Side-chain swaps in a minibinder against a macrolide-specific ABC transporter ATPase

The target is the macrolide-specific ABC transporter ATPase from Candidatus Moranbacteria.

Target sequence: MNHEKPIISLQNIKKSYLIGDTSYEALKGVSFDVFEGDFISIMGPSGSGKSTLMNIIGTLDVATKGKYFFNDLNITHYTEDELAQVRNEKIGFVFQSFNLIPRVSVYNNIERPMIYSNKITRSERRERVVSALKAVHLENKIDNMPNQLSGGQVQRVAIARSLVMNPEIILADEPTGNLDSKTSHDVMQFFQSLNQQGKTIILITHESDIAAYAKKSIILKDGFIVEEKSNSNNLG

Starting binder sequence: MDDLIKELLEALKGYPKDEVFQIISVVLRLSGSPEFREHLKEIIELLKNNDNFGQIIMDLHDYLYYFRRRRRRDDD

Folding the sequences together gives this model.
């Protein structure tokens, strides 16, 4: 990977919603790049557009104007099927809570992204699940059900699921929002460890103490980036 | 459907404006599907429980793509 080329480049991204005769501009021109090995946080008050920006980055929504490049490919006008393929293959998601299907095992939860891929054989799925669980130190839980896990263990299983396709970025949306402060610290230290191994992480949070685990923060307000700052004080 | 829309609007009280518009936009795109009515009930319950917004959006998109992609199974 060339460190001079971003994995993600957003260029003047605007997003407007039109419902009936009512119009709302959620993003008013957002530009920034994400490079391999970055750990950035996106923050902002309620209504700032951070959820809209997260969904565009995650290919869950499409910008109204501007350009979105993923690995130098212009994906701005990809179809829903093409965007779903980018999501499945290139982006690992970690969400706040209730990420796991409660009626299936840890194994079956982690393998789900691979089921939708033509590139991973059934025999490869088990190997990848075991490897992903080892990475989060939960290999002994492979046959457990989600209700047999602590909240922190549930999130580490969700992280394992996010890793199983070997994605180019990990997109973490309020990943500690349902966790106590000690468990949140442990989960965030694990994200830092993944970043130290070279993983690229984009973190969305409203909590400044969680954002401080990232190397850099981007602050949104009223659909604009209003600040970018480096975070030099990591917990440790 | 009108009752479900009222429930949706009630469940969206307190959410940021961009999230409200995004959910409604996705719901409108899906409103022509009879199967969507049951899925919308599930989404309303998730919204009432303060579930993570990104997860709700992903669940909506997975609903559409899940049915289409699952018609073809990889049985290697």
């Amino acid at each position: 990977m060339n460190h001079e080329k971003p994995i993600i480049s957003l260029q003047n991204i605007k997003k407007s919603y039109l419902i009936g005769d009512t119009s709302y501009e959620a993003l008013k021109g957002v530009s920034f790049d994400v490079f391999e090995g970055d750990f950035i946080s996106i923050m902002g008050p309620s209504g700032s557009g951070k959820s809209t920006l997260m969904n565009i980055i995650g290919t869950l929504d499409v910008a109204t104007k501007g350009k979105y490049f993923f690995n130098d490919l212009n994906i701005t006008h990809y179809t829903e099927d093409e965007l779903a393929q980018v999501r499945n293959e290139k982006i690992g998601f970690v969400f706040q809570s209730f990420n796991l299907i409660p009626r299936v095992s840890v194994y079956n939860n982690i393998e789900r992204p691979m089921i939708y891929s033509n590139k991973i054989t059934r025999s490869e799925r088990r190997e990848r699940v075991v490897s992903a669980l080892k990475a989060v130190h939960l290999e002994n839980k492979i046959d457990n059900m989600p209700n047999q896990l602590s909240g922190g263990q549930v999130q580490r299983v969700a992280i394992a699921r996010s890793l199983v396709m070997n994605p180019e970025i990990i997109l973490a949306d309020e990943p500690t929002g349902n966790l106590d402060s000690k468990t949140s610290h442990d989960v965030m230290q694990f994200f830092q460890s993944l970043n130290q191994q070279g993983k690229t992480i984009i973190l969305i949070t409203h909590e400044s103490d969680i954002a401080a685990y990232a190397k850099k923060s981007i602050i949104l307000k009223d659909g604009f980036i209003v600040e970018e700052k480096s975070n030099s004080n990591n917990l440790g | 459907m009108d009752d479900l829309i009222k429930e949706l609007l009630e469940a969206l009280k307190g959410y940021p404006k961009d999230e409200v518009f995004q959910i409604i936009s996705v719901v409108l795109r899906l409103s022509g599907s009879p199967e969507f009515r049951e899925h919308l009930k599930e989404i309303i319950e998730l919204l009432k429980n303060n579930d993570n917004f990104g997860q709700i959006i992903m669940d909506l998109h997975d609903y559409l793509y899940y049915f289409r992609r699952r018609r073809r199974r990889d049985d290697d």

All structures and binding effects described here are computed predictions rather than measurements.

1. When F21L and D75P are introduced into the starting binder, the predicted complex is weaker. The swaps replace an aromatic ring in helix 2 with a smaller aliphatic group and put a proline in the acidic tail. Neither sequence can be placed reliably on the target, so contacts cannot explain the loss. The starting design remains the baseline.

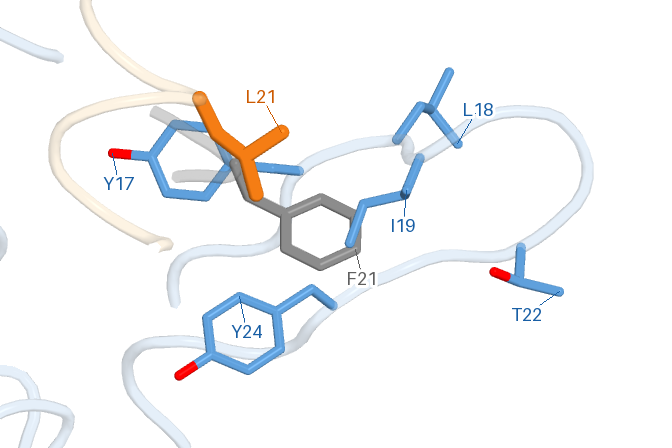
Binder swap F21L near target Y17, I19, T22 and Y24, with the old side chain in gray, the new one in orange and target residues in blue. Dashes in these pictures mark polar contacts in a single prediction; some don't hold up in repeat predictions, and the text doesn't count them.

2. Computationally, the binder carrying E19Q, Q22R, Y65R and D74R binds less well than the baseline. Each swap makes helix 2 or helix 4 more positive, but with no dependable binding mode before or after, the loss cannot be tied to charge or to any one position. The mutant is dropped.

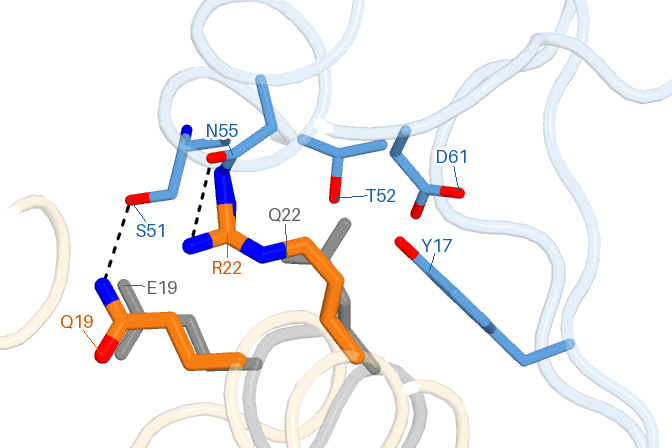
Binder swaps Q22R and E19Q, with target Y17, S51, T52, N55 and D61.

3. The mutant with Q22S, G54K, Q55N and D75Q is predicted to bind about as strongly as the baseline, which is kept. Two polar side chains shorten, a lysine replaces a glycine and the tail loses a charge. The binder's placement is still uncertain, so the tie says little about what these positions would tolerate in a formed interface.

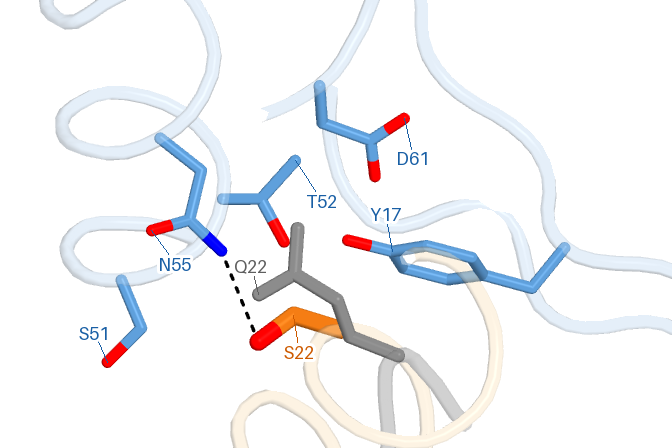
Binder swap Q22S, with target Y17, S51, T52, N55 and D61.

4. Within the binder, Y65N and D75E leave the computed affinity essentially unaltered. A ring in helix 4 becomes a small amide, while the tail keeps its charge. Again no convincing pose emerges from which to read contacts, and neither swap is retained.

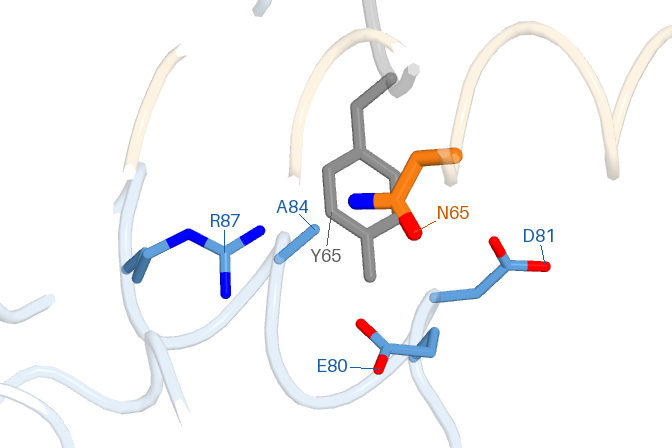
Binder swap Y65N, with target E80, D81, A84 and R87.

5. Given K17R and Q22R, predicted binding drops. Both swaps put bulky guanidinium groups on helix 2, and the second adds a positive charge. Without a trustworthy model of either complex the cause stays open, and the starting design is still the baseline.

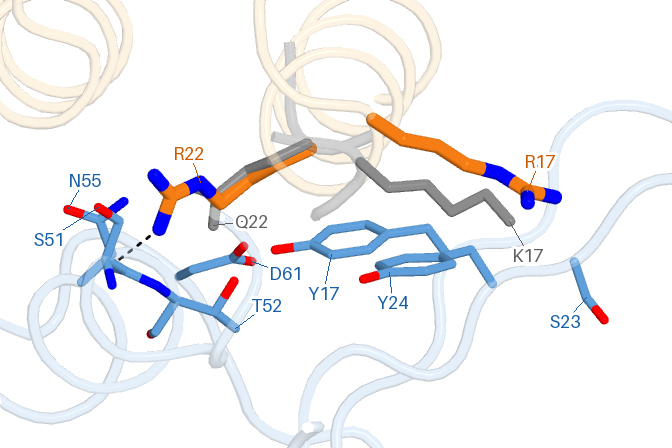
Binder swaps Q22R and K17R, with target Y17, Y24, N55 and D61.

6. When D51P is introduced, the modelled complex is far tighter, and the binder takes up a well-defined pose for the first time. Binder P51, in the loop before helix 4, only grazes target Q96, which is too little to explain so large a gain. Proline restricts the backbone and may hold the loop in a shape that suits binding; losing the aspartate's charge may also help. This mutant becomes the baseline.

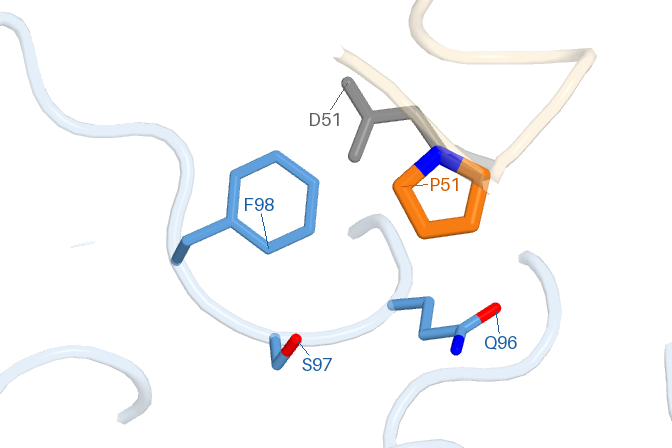
Binder swap D51P, with target Q96, S97 and F98.

7. The mutant with K17V and Q55V is expected to bind much less strongly. In the baseline, binder K17 in helix 2 lies against target Y24, while binder Q55 in helix 4 rests on target F95 and N99 and hydrogen-bonds to the latter. Valine is shorter than either residue and has no polar side-chain group, which may be why the defined pose disappears. The two effects cannot be separated, and both swaps are discarded.

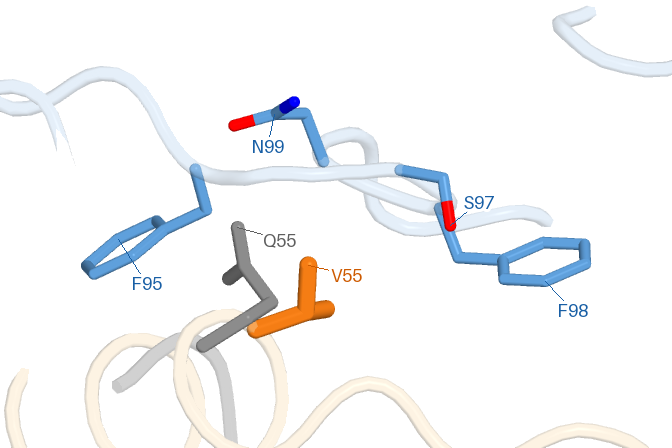
Binder swap Q55V, with target F95, S97, F98 and N99.

8. Computationally, the binder carrying D18K, M58L, D59R and Y65F compares very unfavorably with the baseline. Beforehand, binder D18 touches target Y24 and hydrogen-bonds to the backbone and side chain of target T52, and binder M58 sits against target L60, R87, F93 and F95. Binder D59 and Y65 merely brush target N99 and Y116, respectively. The mutant has no reliable pose. Lysine cannot accept hydrogen bonds as aspartate does, making D18K a plausible cause, though it is not tested alone. The baseline stands.

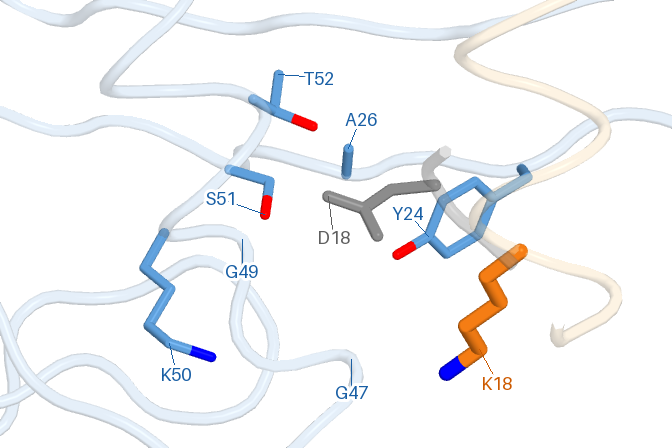
Binder swap D18K, with target Y24, G49, K50, S51 and T52.

9. Within the binder, the helix 4 swaps I57T and Y65R increase the predicted affinity. Binder I57 leans on target L60, whereas T57 meets target N55 and hydrogen-bonds to it, keeping a branched shape while offering a hydroxyl to the amide. Binder position 65 trades a glancing contact with target Y116 for packing against target A84. Either change could account for the gain, and both enter the baseline.

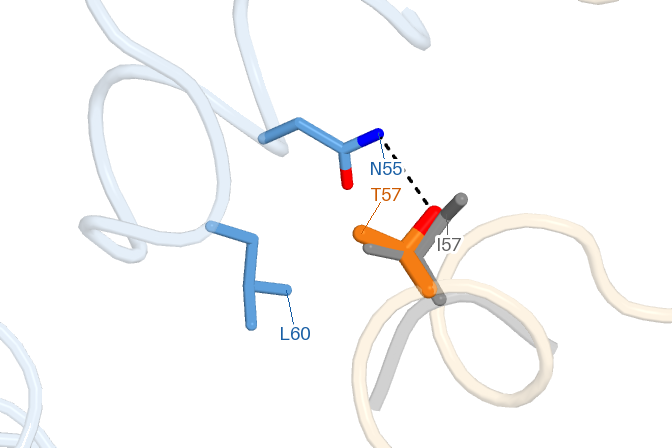
Binder swap I57T, with target N55 and L60.

10. Given K17G, predicted binding drops sharply. Binder K17 lies against the ring of target Y24, and with glycine there the binder can no longer be placed with confidence. Glycine both removes that packing and tends to destabilize helices, so lost contact and a looser helix 2 may each contribute. The baseline keeps its lysine.

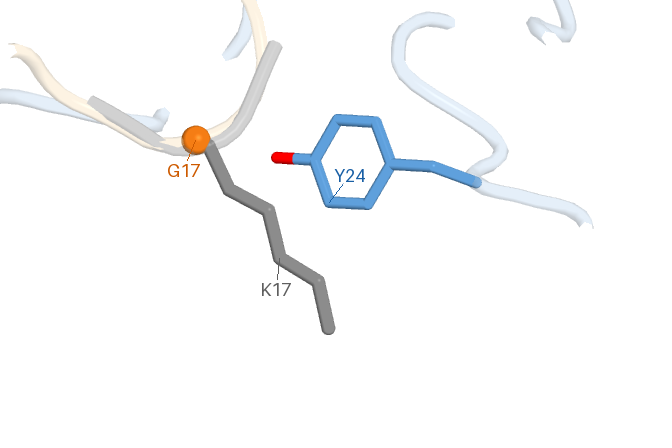
Binder swap K17G, with target Y24.

11. When G54M and M58Y are introduced into helix 4, the predicted complex is tighter. Binder G54 only skims a largely hydrophobic patch, whereas the methionine packs against target F93, F95, L171 and D173, probably filling space that glycine leaves empty. Binder Y58 keeps its predecessor's contacts with target L60, F93 and F95, now through an aromatic ring. Nearby, binder N52 gains contact with target D173, and binder Q55 and D59 gain hydrogen bonds to target S97 and N99, respectively. The credit belongs to the pair, and both swaps are carried forward.

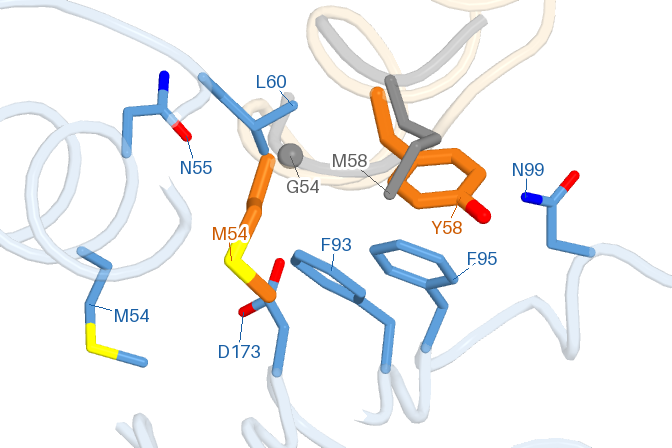
Binder swaps G54M and M58Y, with target L60, F93, F95 and D173.

12. Computationally, the binder carrying K17L and E19R binds far less well than the baseline. Binder L17 still meets target Y24, as the lysine does, but R19 hardly reaches target S51, to which E19 is hydrogen-bonded. Binder Q22 also shifts a hydrogen bond from target N55 to target Y17, and binder N52 loses contact with target Q96. Removing a good acceptor for the serine hydroxyl is a reasonable explanation, although K17L may contribute too. Neither swap is kept.

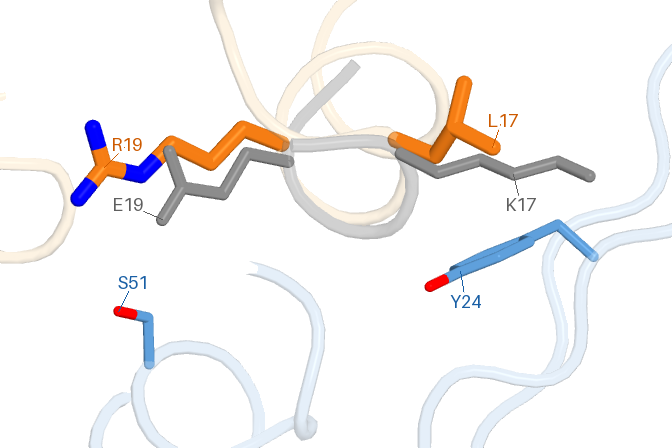
Binder swaps E19R and K17L, with target Y24 and S51.

13. The H61V mutant is predicted to bind about as strongly as the baseline. Binder H61, in helix 4, contacts target L60 and R87 and hydrogen-bonds to the L60 backbone; valine keeps only the packing against L60. The hydrogen bond from binder D59 to target N99 also goes, while binder R65 gains a salt bridge to target D81. Losses and gains may roughly cancel, and the baseline is unchanged.

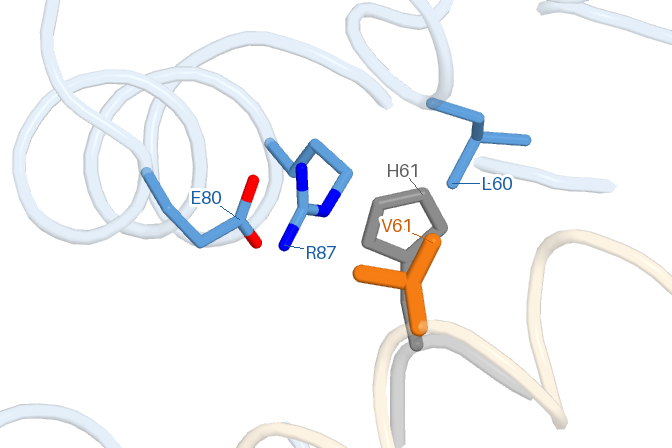
Binder swap H61V, with target L60, E80 and R87.

14. Within the binder, M54T and Y63F greatly decrease the modelled affinity. Binder T54 still touches target F93 and D173 and adds hydrogen bonds to target N55 and D173, and binder T57 gains contact with target L60. However, the methionine's packing against target F95 and L171 is lost. Binder position 63 has no persistent target contact with either ring. The likelier cause is therefore that a short polar side chain cannot replace a long nonpolar one at position 54, although an indirect effect of Y63F is not excluded. The mutant is dropped.

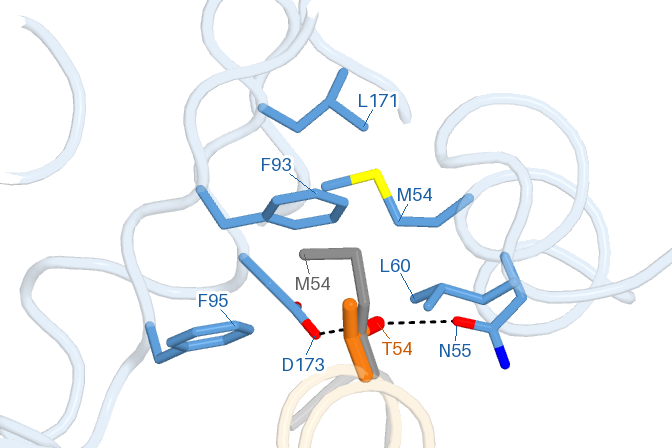
Binder swap M54T, with target N55, F93, F95, L171 and D173.

15. Given K17R, E19D, Q22H and M54F, computed binding falls steeply, and no dependable pose remains. In the baseline, binder K17 meets target Y24, binder E19 hydrogen-bonds to target S51, and binder Q22 lies against target Y17 and D61 while hydrogen-bonding to target N55 and D61. Aspartate may be too short to reach the serine, histidine may not reproduce the amide's bonds, and a rigid ring may fit beside target F93 and F95 less well than flexible methionine. These possibilities cannot be told apart, and the baseline stands.

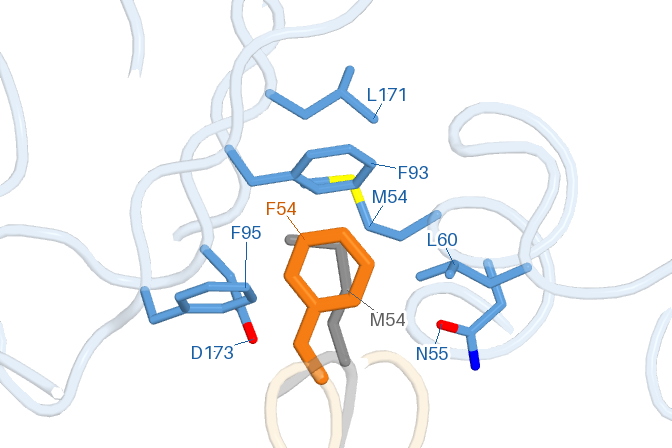
Binder swap M54F, with target F93, F95, L171 and D173.

16. When A11L, P16S, N52T and H61V are introduced, the predicted complex is tighter. In the loop before helix 4, binder T52 keeps the asparagine's contacts with target Q96 and D173, reaches target E174 and hydrogen-bonds to D173. In the loop before helix 2, binder S16 settles against target S46, which the proline only brushes. Binder L11, in helix 1, has no lasting target contact. Binder V61 gives up the hydrogen bond to the target L60 backbone and, as in mutant 13, binder R65 pairs with target D81 while binder D59 loses its bond to target N99. Binder Q55 also leaves N99, and binder M54 and T57 gain contact with target M54 and L60, respectively. Since H61V alone is neutral, the gain probably involves the other swaps, though none is isolated. All four are kept.

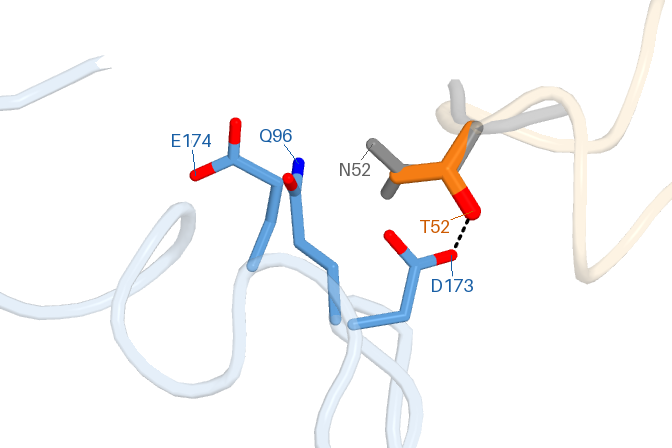
Binder swap N52T, with target Q96, D173 and E174.

Mutant 16 is the best design overall, with a confidently modelled interface and far better predicted binding than the start. It carries A11L, P16S, D51P, N52T, G54M, I57T, M58Y, H61V and Y65R.

Final binder sequence: MDDLIKELLELLKGYSKDEVFQIISVVLRLSGSPEFREHLKEIIELLKNNPTFMQITYDLVDYLRYFRRRRRRDDD

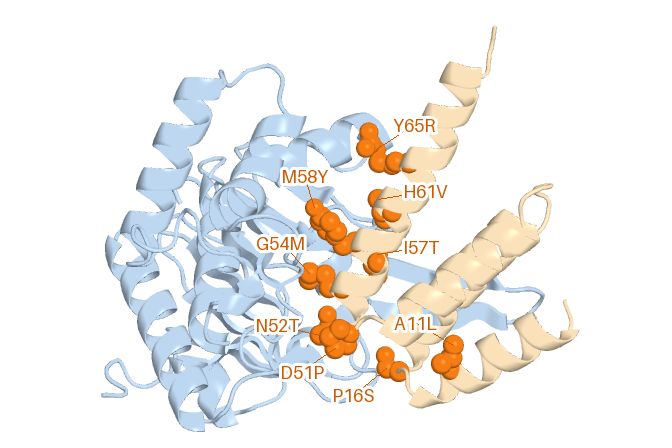
The whole final complex, with the target in pale blue, the binder in pale orange and side chains that differ from the start as orange spheres.

Against this target, the predictions favor proline at binder position 51, the only swap that improves the design by itself, followed by a small hydrogen-bond donor at 52 facing target D173. In helix 4 they favor a long, flexible, nonpolar side chain at 54 and a bulky one at 58, both against target F93 and F95. Polar binder residues Q55 and T57 border this patch, bonding to target S97 and N55. Farther along, binder R65, R68 and R72 form salt bridges with target D81, although R65 also lies near the like charge of target R87.

In helix 2, the predictions favor keeping binder K17 against target Y24, the acidic D18 and E19 as acceptors for target T52 and S51, and the amide of Q22 between target N55 and D61. Binder F21, I24 and L28 supply hydrophobic cover for target I19, though the last two are never varied. The clearest swap to avoid is glycine at binder position 17. On the less direct evidence of combined swaps, the predictions also disfavor positive charge at 18 or 19, threonine or phenylalanine at 54, and valine at 55.